# Mutating a minibinder against a bacterial phosphate ABC transporter substrate-binding protein

Target sequence: MLKYSIWLIVLLSGTAWAEKLTSTEPANLILVANINDTIAPDELDVQAIIRGDQGNWSNGDPILLVLPGREAEIYEQVSRGAFGESGMMMQKRWLKLVFSGRGNPPRYADSEKEMIDFVLNTPGSAAVIRAQHHQDLTQLLVKAI

Starting binder sequence: MSLEEVKEVVAVAVQELDEGEGFSEEAMEVMRQMMEILYSGDNEDIEESIREKARKLKKILND

Computed backbone of the complex, before any changes:
């Protein structure tokens, strides 16, 4: 019983994980895409993709976008850093687009890990994530934001 | 609830999103859940799941 309590104290007193992870500075963001297209990374219009102004890749295939849900750590970082407005406004815009028939439904993930896993396993998909993951994603098309 | 009623409820909700300030967070969450059902596409109960969400959305919009 008490051995778990001692472990928790050591973990909490170590790097103060909660403080650093939950109070992150503005993140450096990247777009990652699982496409076989010959599109050069600098031809990707990240803002057009994340705002739904571009719904298809150059070959005509739909962009399968995964967005952070409101429970995801990067929710406001992605919305403010890539979408350009608050997370609430990002969600509102996408609801209007989808239900007006103007956009493909995005997937919402509750963690950055779920976003990464989705993109890795889903051809035609894209997400905006933190740049720190770049070196683990060499099979994906990557563009710095 | 009929398919036509579902479409009407969604059309009203979209109009309120477009026009209204302070559109309910509860209504937005229900619409997000409907979008998730449509995206998944694999559930045999998709039609009934959408109808259930549409009923809930209608209640929120009429409140």
């Amino acid at each position: 019983m008490l051995k778990y309590s001692i472990w928790l104290i050591v973990l909490l007193s170590g790097t103060a994980w909660a403080e650093k992870l939950t109070s992150t500075e503005p993140a450096n963001l990247i777009l990652v895409a699982n496409i076989n297209d010959t599109i050069a990374p600098d031809e990707l219009d990240v803002q057009a993709i994340i705002r739904g102004d571009q719904g298809n890749w150059s070959n005509g295939d739909p962009i399968l976008l995964v967005l952070p849900g409101r429970e995801a750590e990067i929710y406001e970082q992605v919305s403010r850093g890539a979408f350009g407005e608050s997370g609430m406004m990002m969600q509102k815009r996408w609801l209007k687009l989808v239900f007006s028939g103007r956009g493909n439904p995005p997937r919402y993930a509750d963690s950055e890990k779920e976003m990464i896993d989705f993109v890795l396993n889903t051809p035609g998909s894209a997400a905006v994530i933190r740049a720190q993951h770049h070196q683990d994603l060499t099979q994906l098309l990557v563009k710095a934001i | 609830m009929s398919l036509e009623e579902v479409k009407e409820v969604v059309a009203v909700a979209v109009q309120e999103l477009d026009e209204g300030e302070g559109f309910s967070e509860e209504a937005m969450e229900v619409m997000r859940q409907m979008m998730e059902i449509l995206y998944s596409g694999d559930n045999e109960d998709i039609e009934e799941s959408i109808r259930e969400k549409a009923r809930k959305l209608k209640k929120i919009l009429n409140d």

Every structure and every effect on binding described here comes from computer prediction, not from measurement.

## 1. Y39R

Y39, on the binder's second helix, lies against the target's P105, P106, R107 and F118. Y39R, applied to the starting design, yields a tighter predicted binder and becomes the current lead. R39 keeps only P105 and R107, and brings its positive charge close to that of R107, so the contacts do not explain the gain.

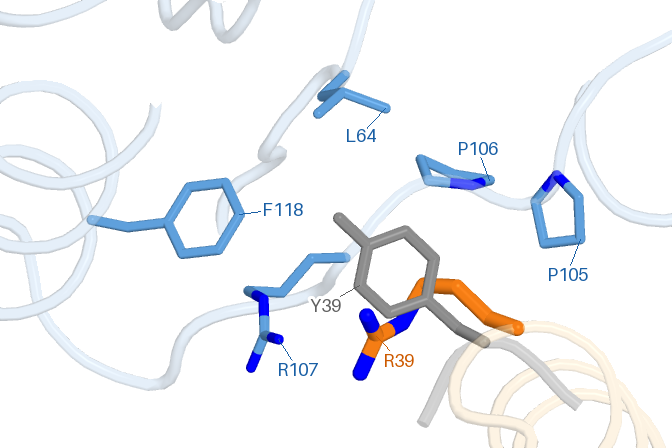
Y39R near target P105, P106, R107 and F118, with the old side chain gray, the new one orange and target residues blue. Here and below, any dashes link polar atoms that lie close in one sampled model; the text counts only contacts that most of the models share.

## 2. M28F and M31A

Both methionines face a target helix from the binder's second helix: M28 touches M88, Q91, K92 and L95, while M31 touches L95 and F99. The double variant shows far poorer predicted binding. It cannot be placed reliably on the target, and either mutation could be responsible.

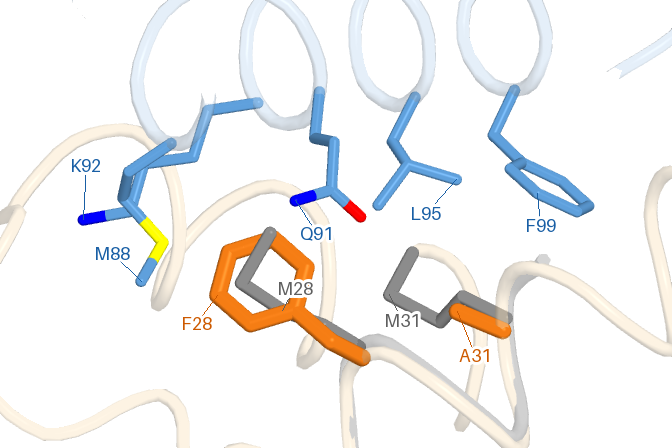
M28F and M31A, laid onto the earlier design's pose, with target M88, Q91, K92, L95 and F99.

## 3. M35Y and R39Q

Binder M35 spans the target's L95, V98, F99, P105, P106 and Y108, and R39 meets P105 and R107. When M35Y and R39Q are introduced, the modelled complex is much weaker. No dependable pose emerges. A rigid ring may fit badly among so many neighbors, though losing the arginine could also matter.

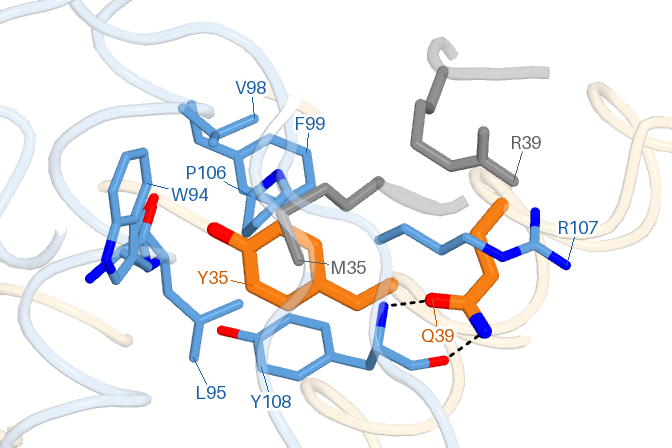
M35Y and R39Q beside target L95, V98, F99, P106, R107 and Y108.

## 4. M28F

Binder M28 rests on the target's M88, Q91, K92 and L95. Carrying M28F alone, the binder is predicted to underperform the current lead. F28 keeps Q91 and L95 and reaches R70, but gives up M88 and K92, while binder M35 loses P105. Flexible methionine probably follows this surface better than a flat ring.

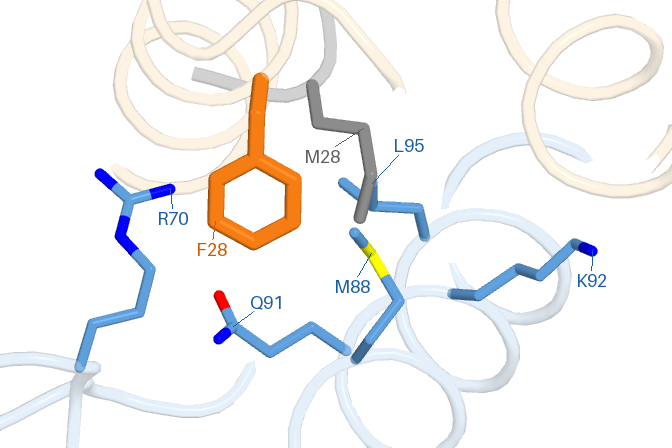
M28F with target R70, M88, Q91, K92 and L95.

## 5. M31A

Binder M31 covers the target's hydrophobic L95 and F99. By itself, M31A pushes predicted binding downward. Alanine still touches both, but binder M35 loses F99. The smaller side chain may leave this patch less well filled in the present setting.

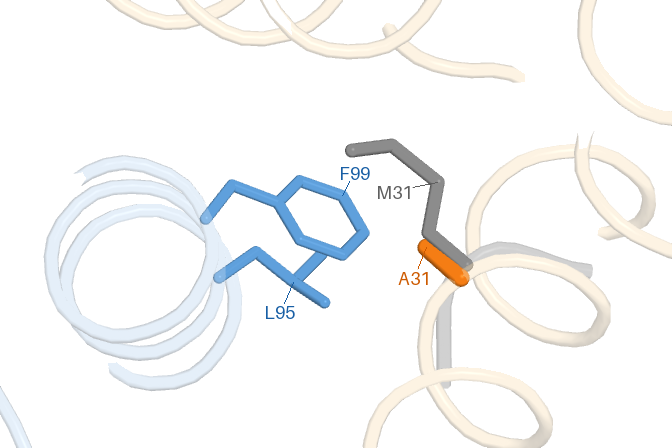
M31A next to target L95 and F99.

## 6. E25Q and M28Y

In the current lead, second-helix E25 forms a salt bridge with R70 in a target loop, and M28 contacts M88, Q91, K92 and L95. Together, E25Q and M28Y yield a much looser predicted binder. Its position on the target is uncertain. Removing the charge pair and adding a ring at 28 are both plausible causes.

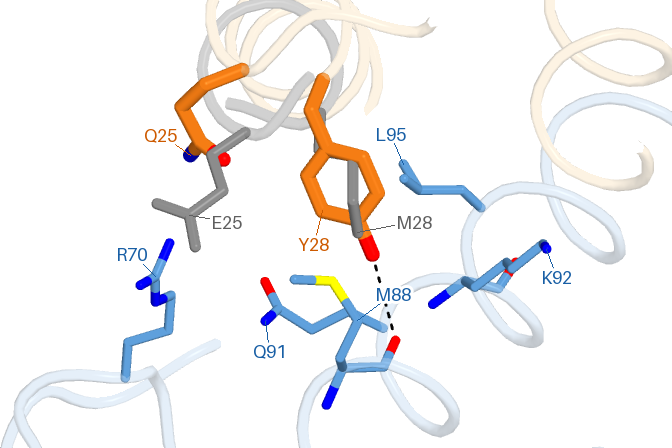
E25Q and M28Y with target R70, M88, Q91, K92 and L95.

## 7. M31G and M35Y

Binder M31 and M35 share the target's L95 and F99, with M35 extending to V98, P105, P106 and Y108. The M31G and M35Y variant shows far poorer computed binding. There is no trustworthy pose to inspect. Glycine removes a side chain and tends to destabilize helices, while tyrosine may crowd the interface.

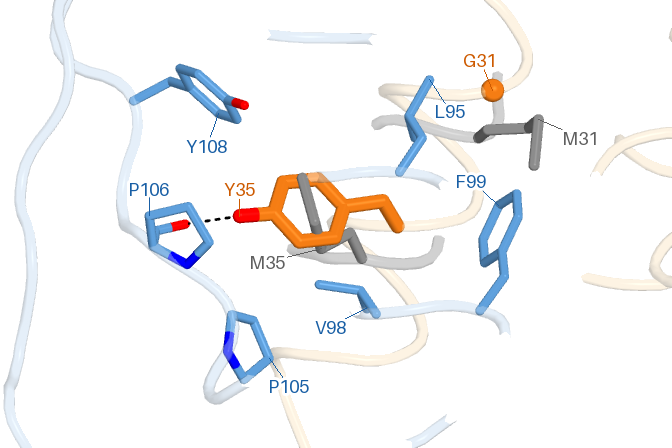
M31G and M35Y with target L95, V98, F99, P105, P106 and Y108.

## 8. M34V

M34, on the binder's second helix, touches only the target's F99. When M34V is introduced, the predicted complex is much weaker. The variant finds no convincing placement. Valine is shorter and branches close to the backbone, so it may both support F99 poorly and strain the helix.

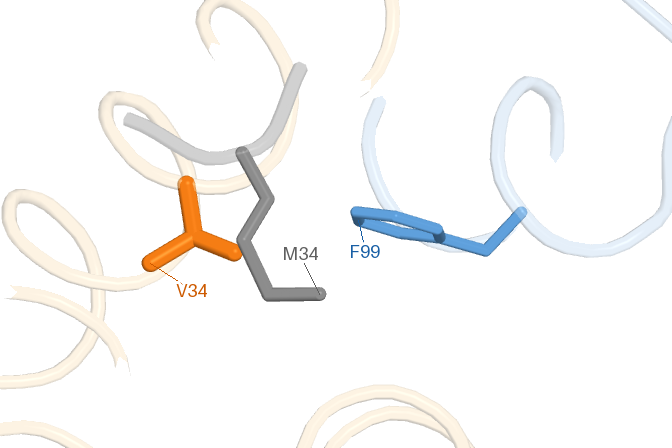
M34V beside target F99.

## 9. L17M and M35F

L17, on the binder's first helix, leans on the target's K92 and K96, while M35 contacts L95, V98, F99, P105, P106 and Y108. With L17M and M35F, the binder falls far short of the current lead in predicted binding. The pose is again unreliable. Aromatics at 35 are a recurring suspect, but each has come with another mutation.

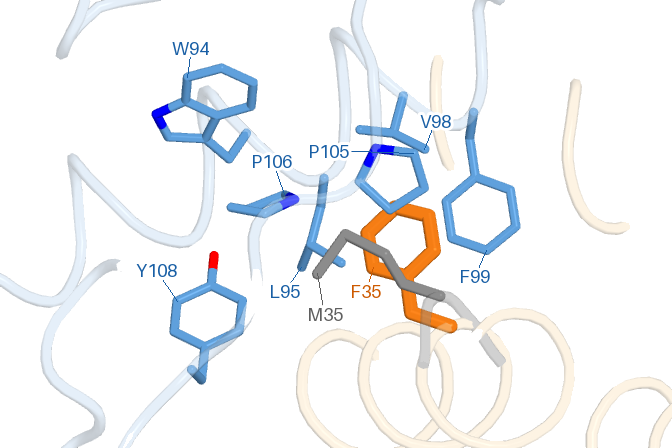
M35F among target L95, V98, F99, P105, P106 and Y108.

## 10. D18R

First-helix D18 sits against the target's K96 and forms a salt bridge with it. D18R sends predicted binding sharply downward. No binding arrangement is clear, but replacing an attractive charge pair with two positive charges is a likely cause.

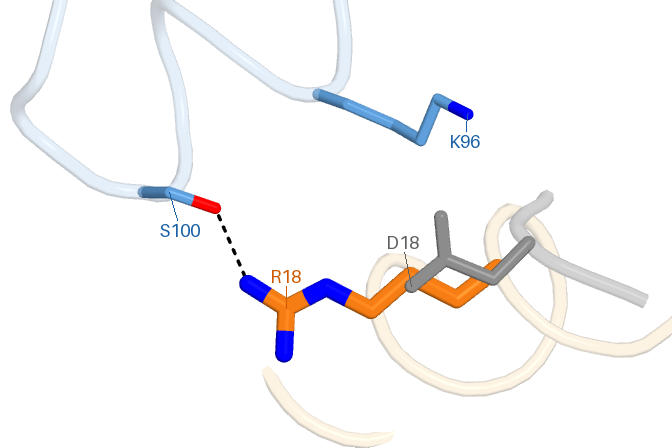
D18R near target K96 and S100.

## 11. M31A and R32L

Binder M31 touches the target's L95 and F99, whereas neighboring R32 only grazes Q91 and L95. Applied together, M31A and R32L yield a tighter predicted binder, and both pass into the current lead.

A31 keeps both partners, binder M35 again loses F99, and L32 settles against L95. Since M31A alone is unfavorable on the same lead, R32L makes the difference here, probably by giving L95 a hydrophobic partner. Whether the alanine helps alongside it remains unknown.

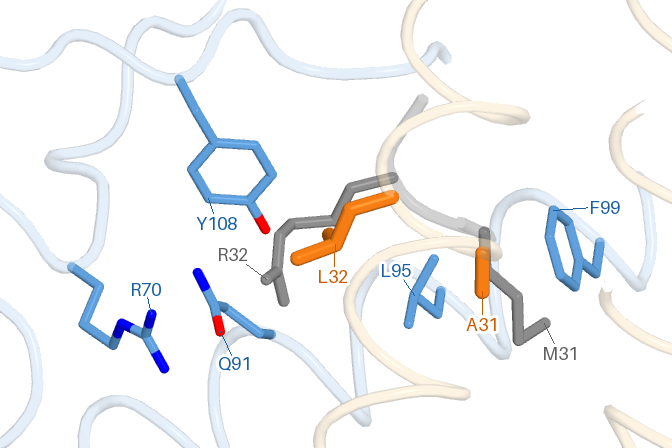
M31A and R32L with target R70, Q91, L95, F99 and Y108.

## 12. D18I

Binder D18 still holds its salt bridge to the target's K96. The D18I variant shows poorer predicted binding. Isoleucine touches K92 instead, apparently without making up for the lost charge pair. A neutral residue costs less than arginine does on the earlier lead, which fits a preference for negative charge.

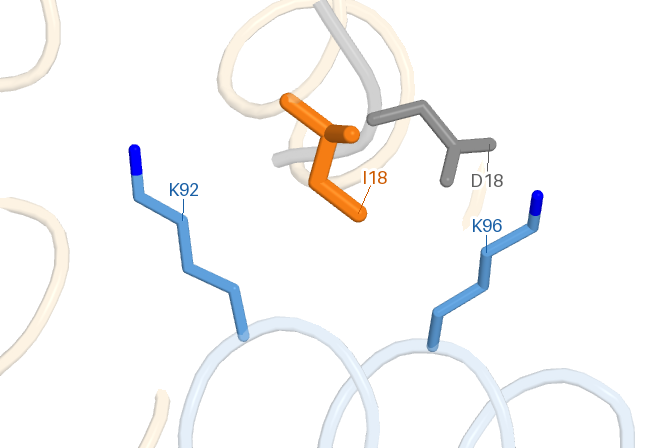
D18I with target K92 and K96, the old binder laid onto the new pose.

## 13. M35Q

Binder M35 now contacts the target's L95, V98, P105, P106 and Y108. When M35Q is introduced, the modelled complex is tighter, and this variant becomes the current lead. Q35 retains only L95, V98 and P105, so added contact is not the explanation. Glutamine is similarly slender and flexible, and its polar tip may suit a partly exposed spot.

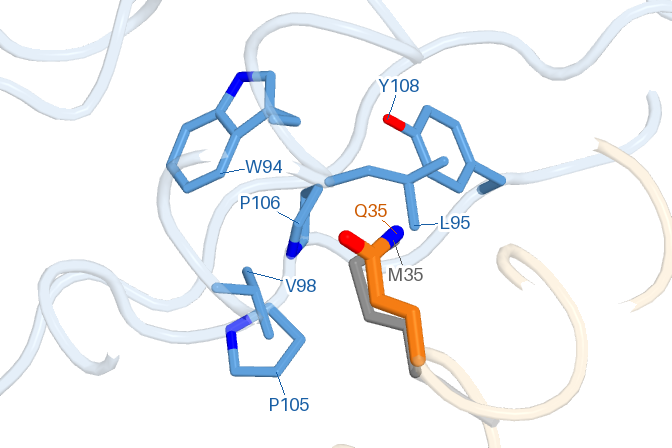
M35Q with target L95, V98, P105, P106 and Y108.

## 14. V14L and E29Y

First-helix V14 touches the target's F99, and second-helix E29 brushes R70. Carrying V14L and E29Y, the binder is expected to bind less well than the current lead. L14 adds K96, but binder D18 stops resting against that lysine, and Y29 finds no lasting partner. Leucine may crowd D18, or the negative charge near R70 may be missed.

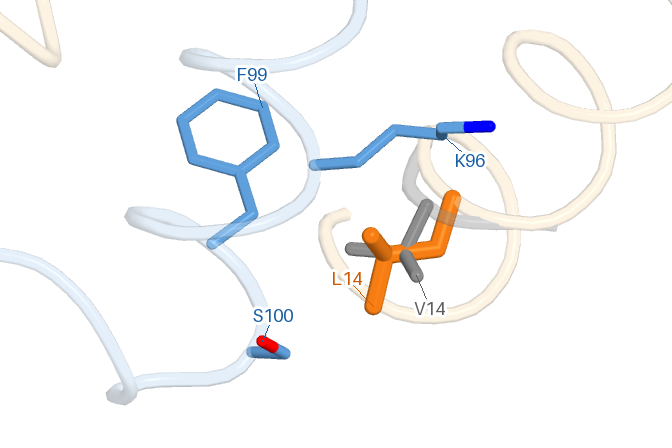
V14L beside target K96, F99 and S100.

## 15. M34V

Binder M34 still touches the target's F99 in the current lead. On this background, M34V pushes predicted binding far downward. V34 reaches F99, but the binder's A13, V14 and A31 lose it, A11 and L38 pick it up, and V14 moves to L95. This rearrangement suggests that methionine helps seat F99 between the two helices.

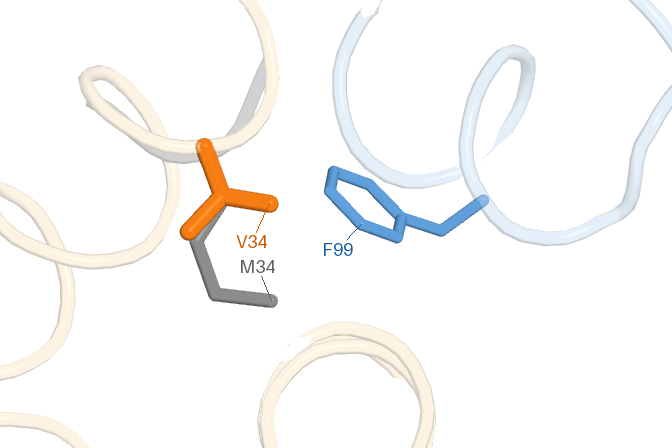
M34V and target F99.

## 16. F23E

F23, in the loop joining the binder's helices, makes only glancing contact with the target's K92. F23E yields a much looser predicted binder. E23 has no steady partner, and the binder's A13, V14 and A31 all lose F99. Although L38 gains F99 and L17 forms a backbone hydrogen bond to K92, these evidently do not compensate. Such distant changes suggest that F23 helps position the helices.

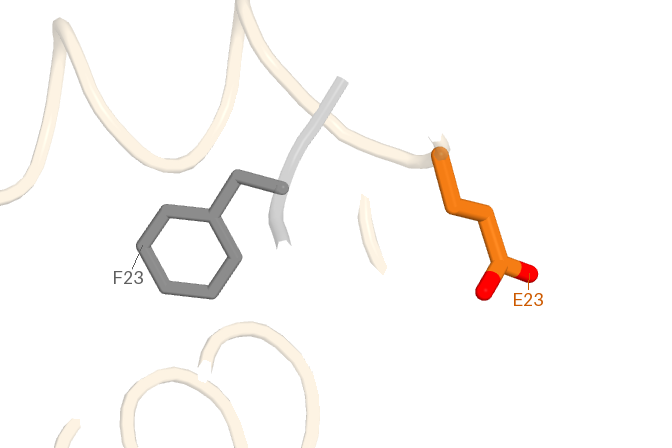
F23E, with the old binder laid onto the new pose and no target residue close enough to draw.

## 17. F23Y and L38G

Binder F23 skims the target's K92, and second-helix L38 lightly touches V98. The F23Y and L38G variant shows far poorer computed binding. Neither new residue keeps a steady target contact. So little direct contact is lost that the cause may lie within the binder, through an added hydroxyl, a helix-weakening glycine or both.

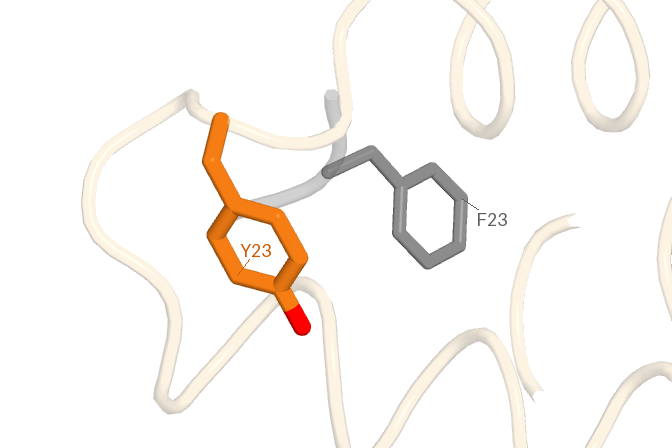
F23Y, with the old binder laid onto the new pose and no target residue near enough to show.

## 18. M28F and L38Y

Binder M28 contacts the target's M88, Q91, K92 and L95, while L38 just reaches V98. When M28F and L38Y are introduced, the predicted complex is much weaker. F28 keeps the same partners, Y38 touches V98, F99 and P105, and binder E29 gains a salt bridge to R70. However, the binder's A13, V14 and A31 lose F99. One or both rings may shift the binder, trading a good fit for new contacts.

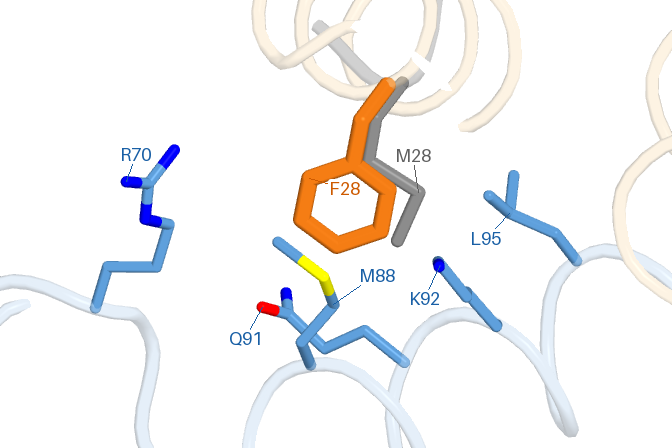
M28F among target R70, M88, Q91, K92 and L95.

## 19. L32N

Binder L32 lies against the target's Q91 and L95. With L32N, the binder is predicted to underperform the current lead by a wide margin. Asparagine hardly reaches either residue, and binder Q35 loses P105. As with arginine earlier, a polar side chain seems a poor partner for L95.

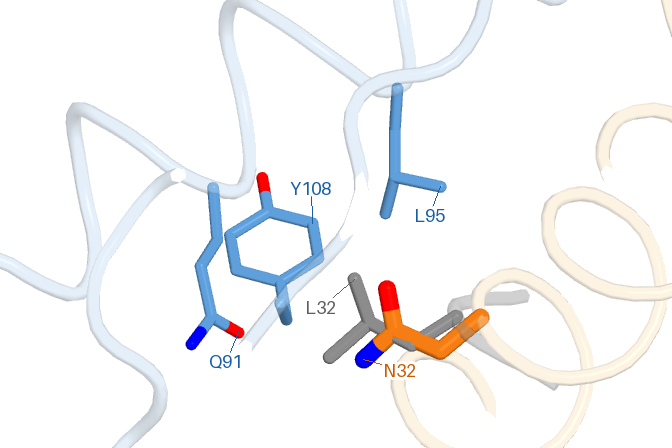
L32N near target Q91, L95 and Y108.

## What the predictions favor

The best design is variant 13, which carries M31A, R32L, M35Q and Y39R. Its interface is confidently modelled, and its predicted binding is far better than that of the starting design.

Final binder sequence: MSLEEVKEVVAVAVQELDEGEGFSEEAMEVALQMQEILRSGDNEDIEESIREKARKLKKILND

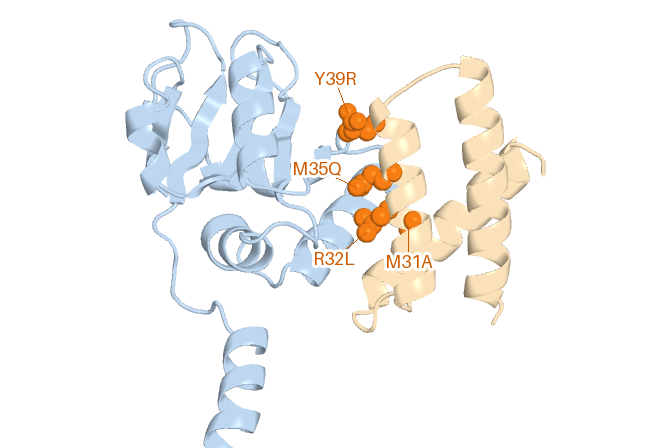
The whole final complex, with the target pale blue, the binder pale orange and side chains that differ from the start as orange spheres.

The predictions favor close hydrophobic cover of the target helix bearing L95 and F99. Binder V10, A13, V14, A31 and M34 surround F99, while L17, M28, A31, L32 and Q35 meet L95. Methionine is preferred to phenylalanine at 28 and to valine at 34, and leucine to polar residues at 32. Alanine at 31 is supported only in company with L32.

Around this patch, the target appears to want a negative charge at binder position 18 to pair with K96. Glutamine at 35 and arginine at 39, both near the target's P105, are also favored, although their contacts do not show why.

The predictions argue against a positive charge at 18, a charged replacement for loop residue F23, and changes that unseat F99. Aromatics at 35 or 38 and glycines in the second helix also warrant caution, though they appear only in double mutations. Here, preserving the fit around L95 and F99 seems to matter more than adding contacts.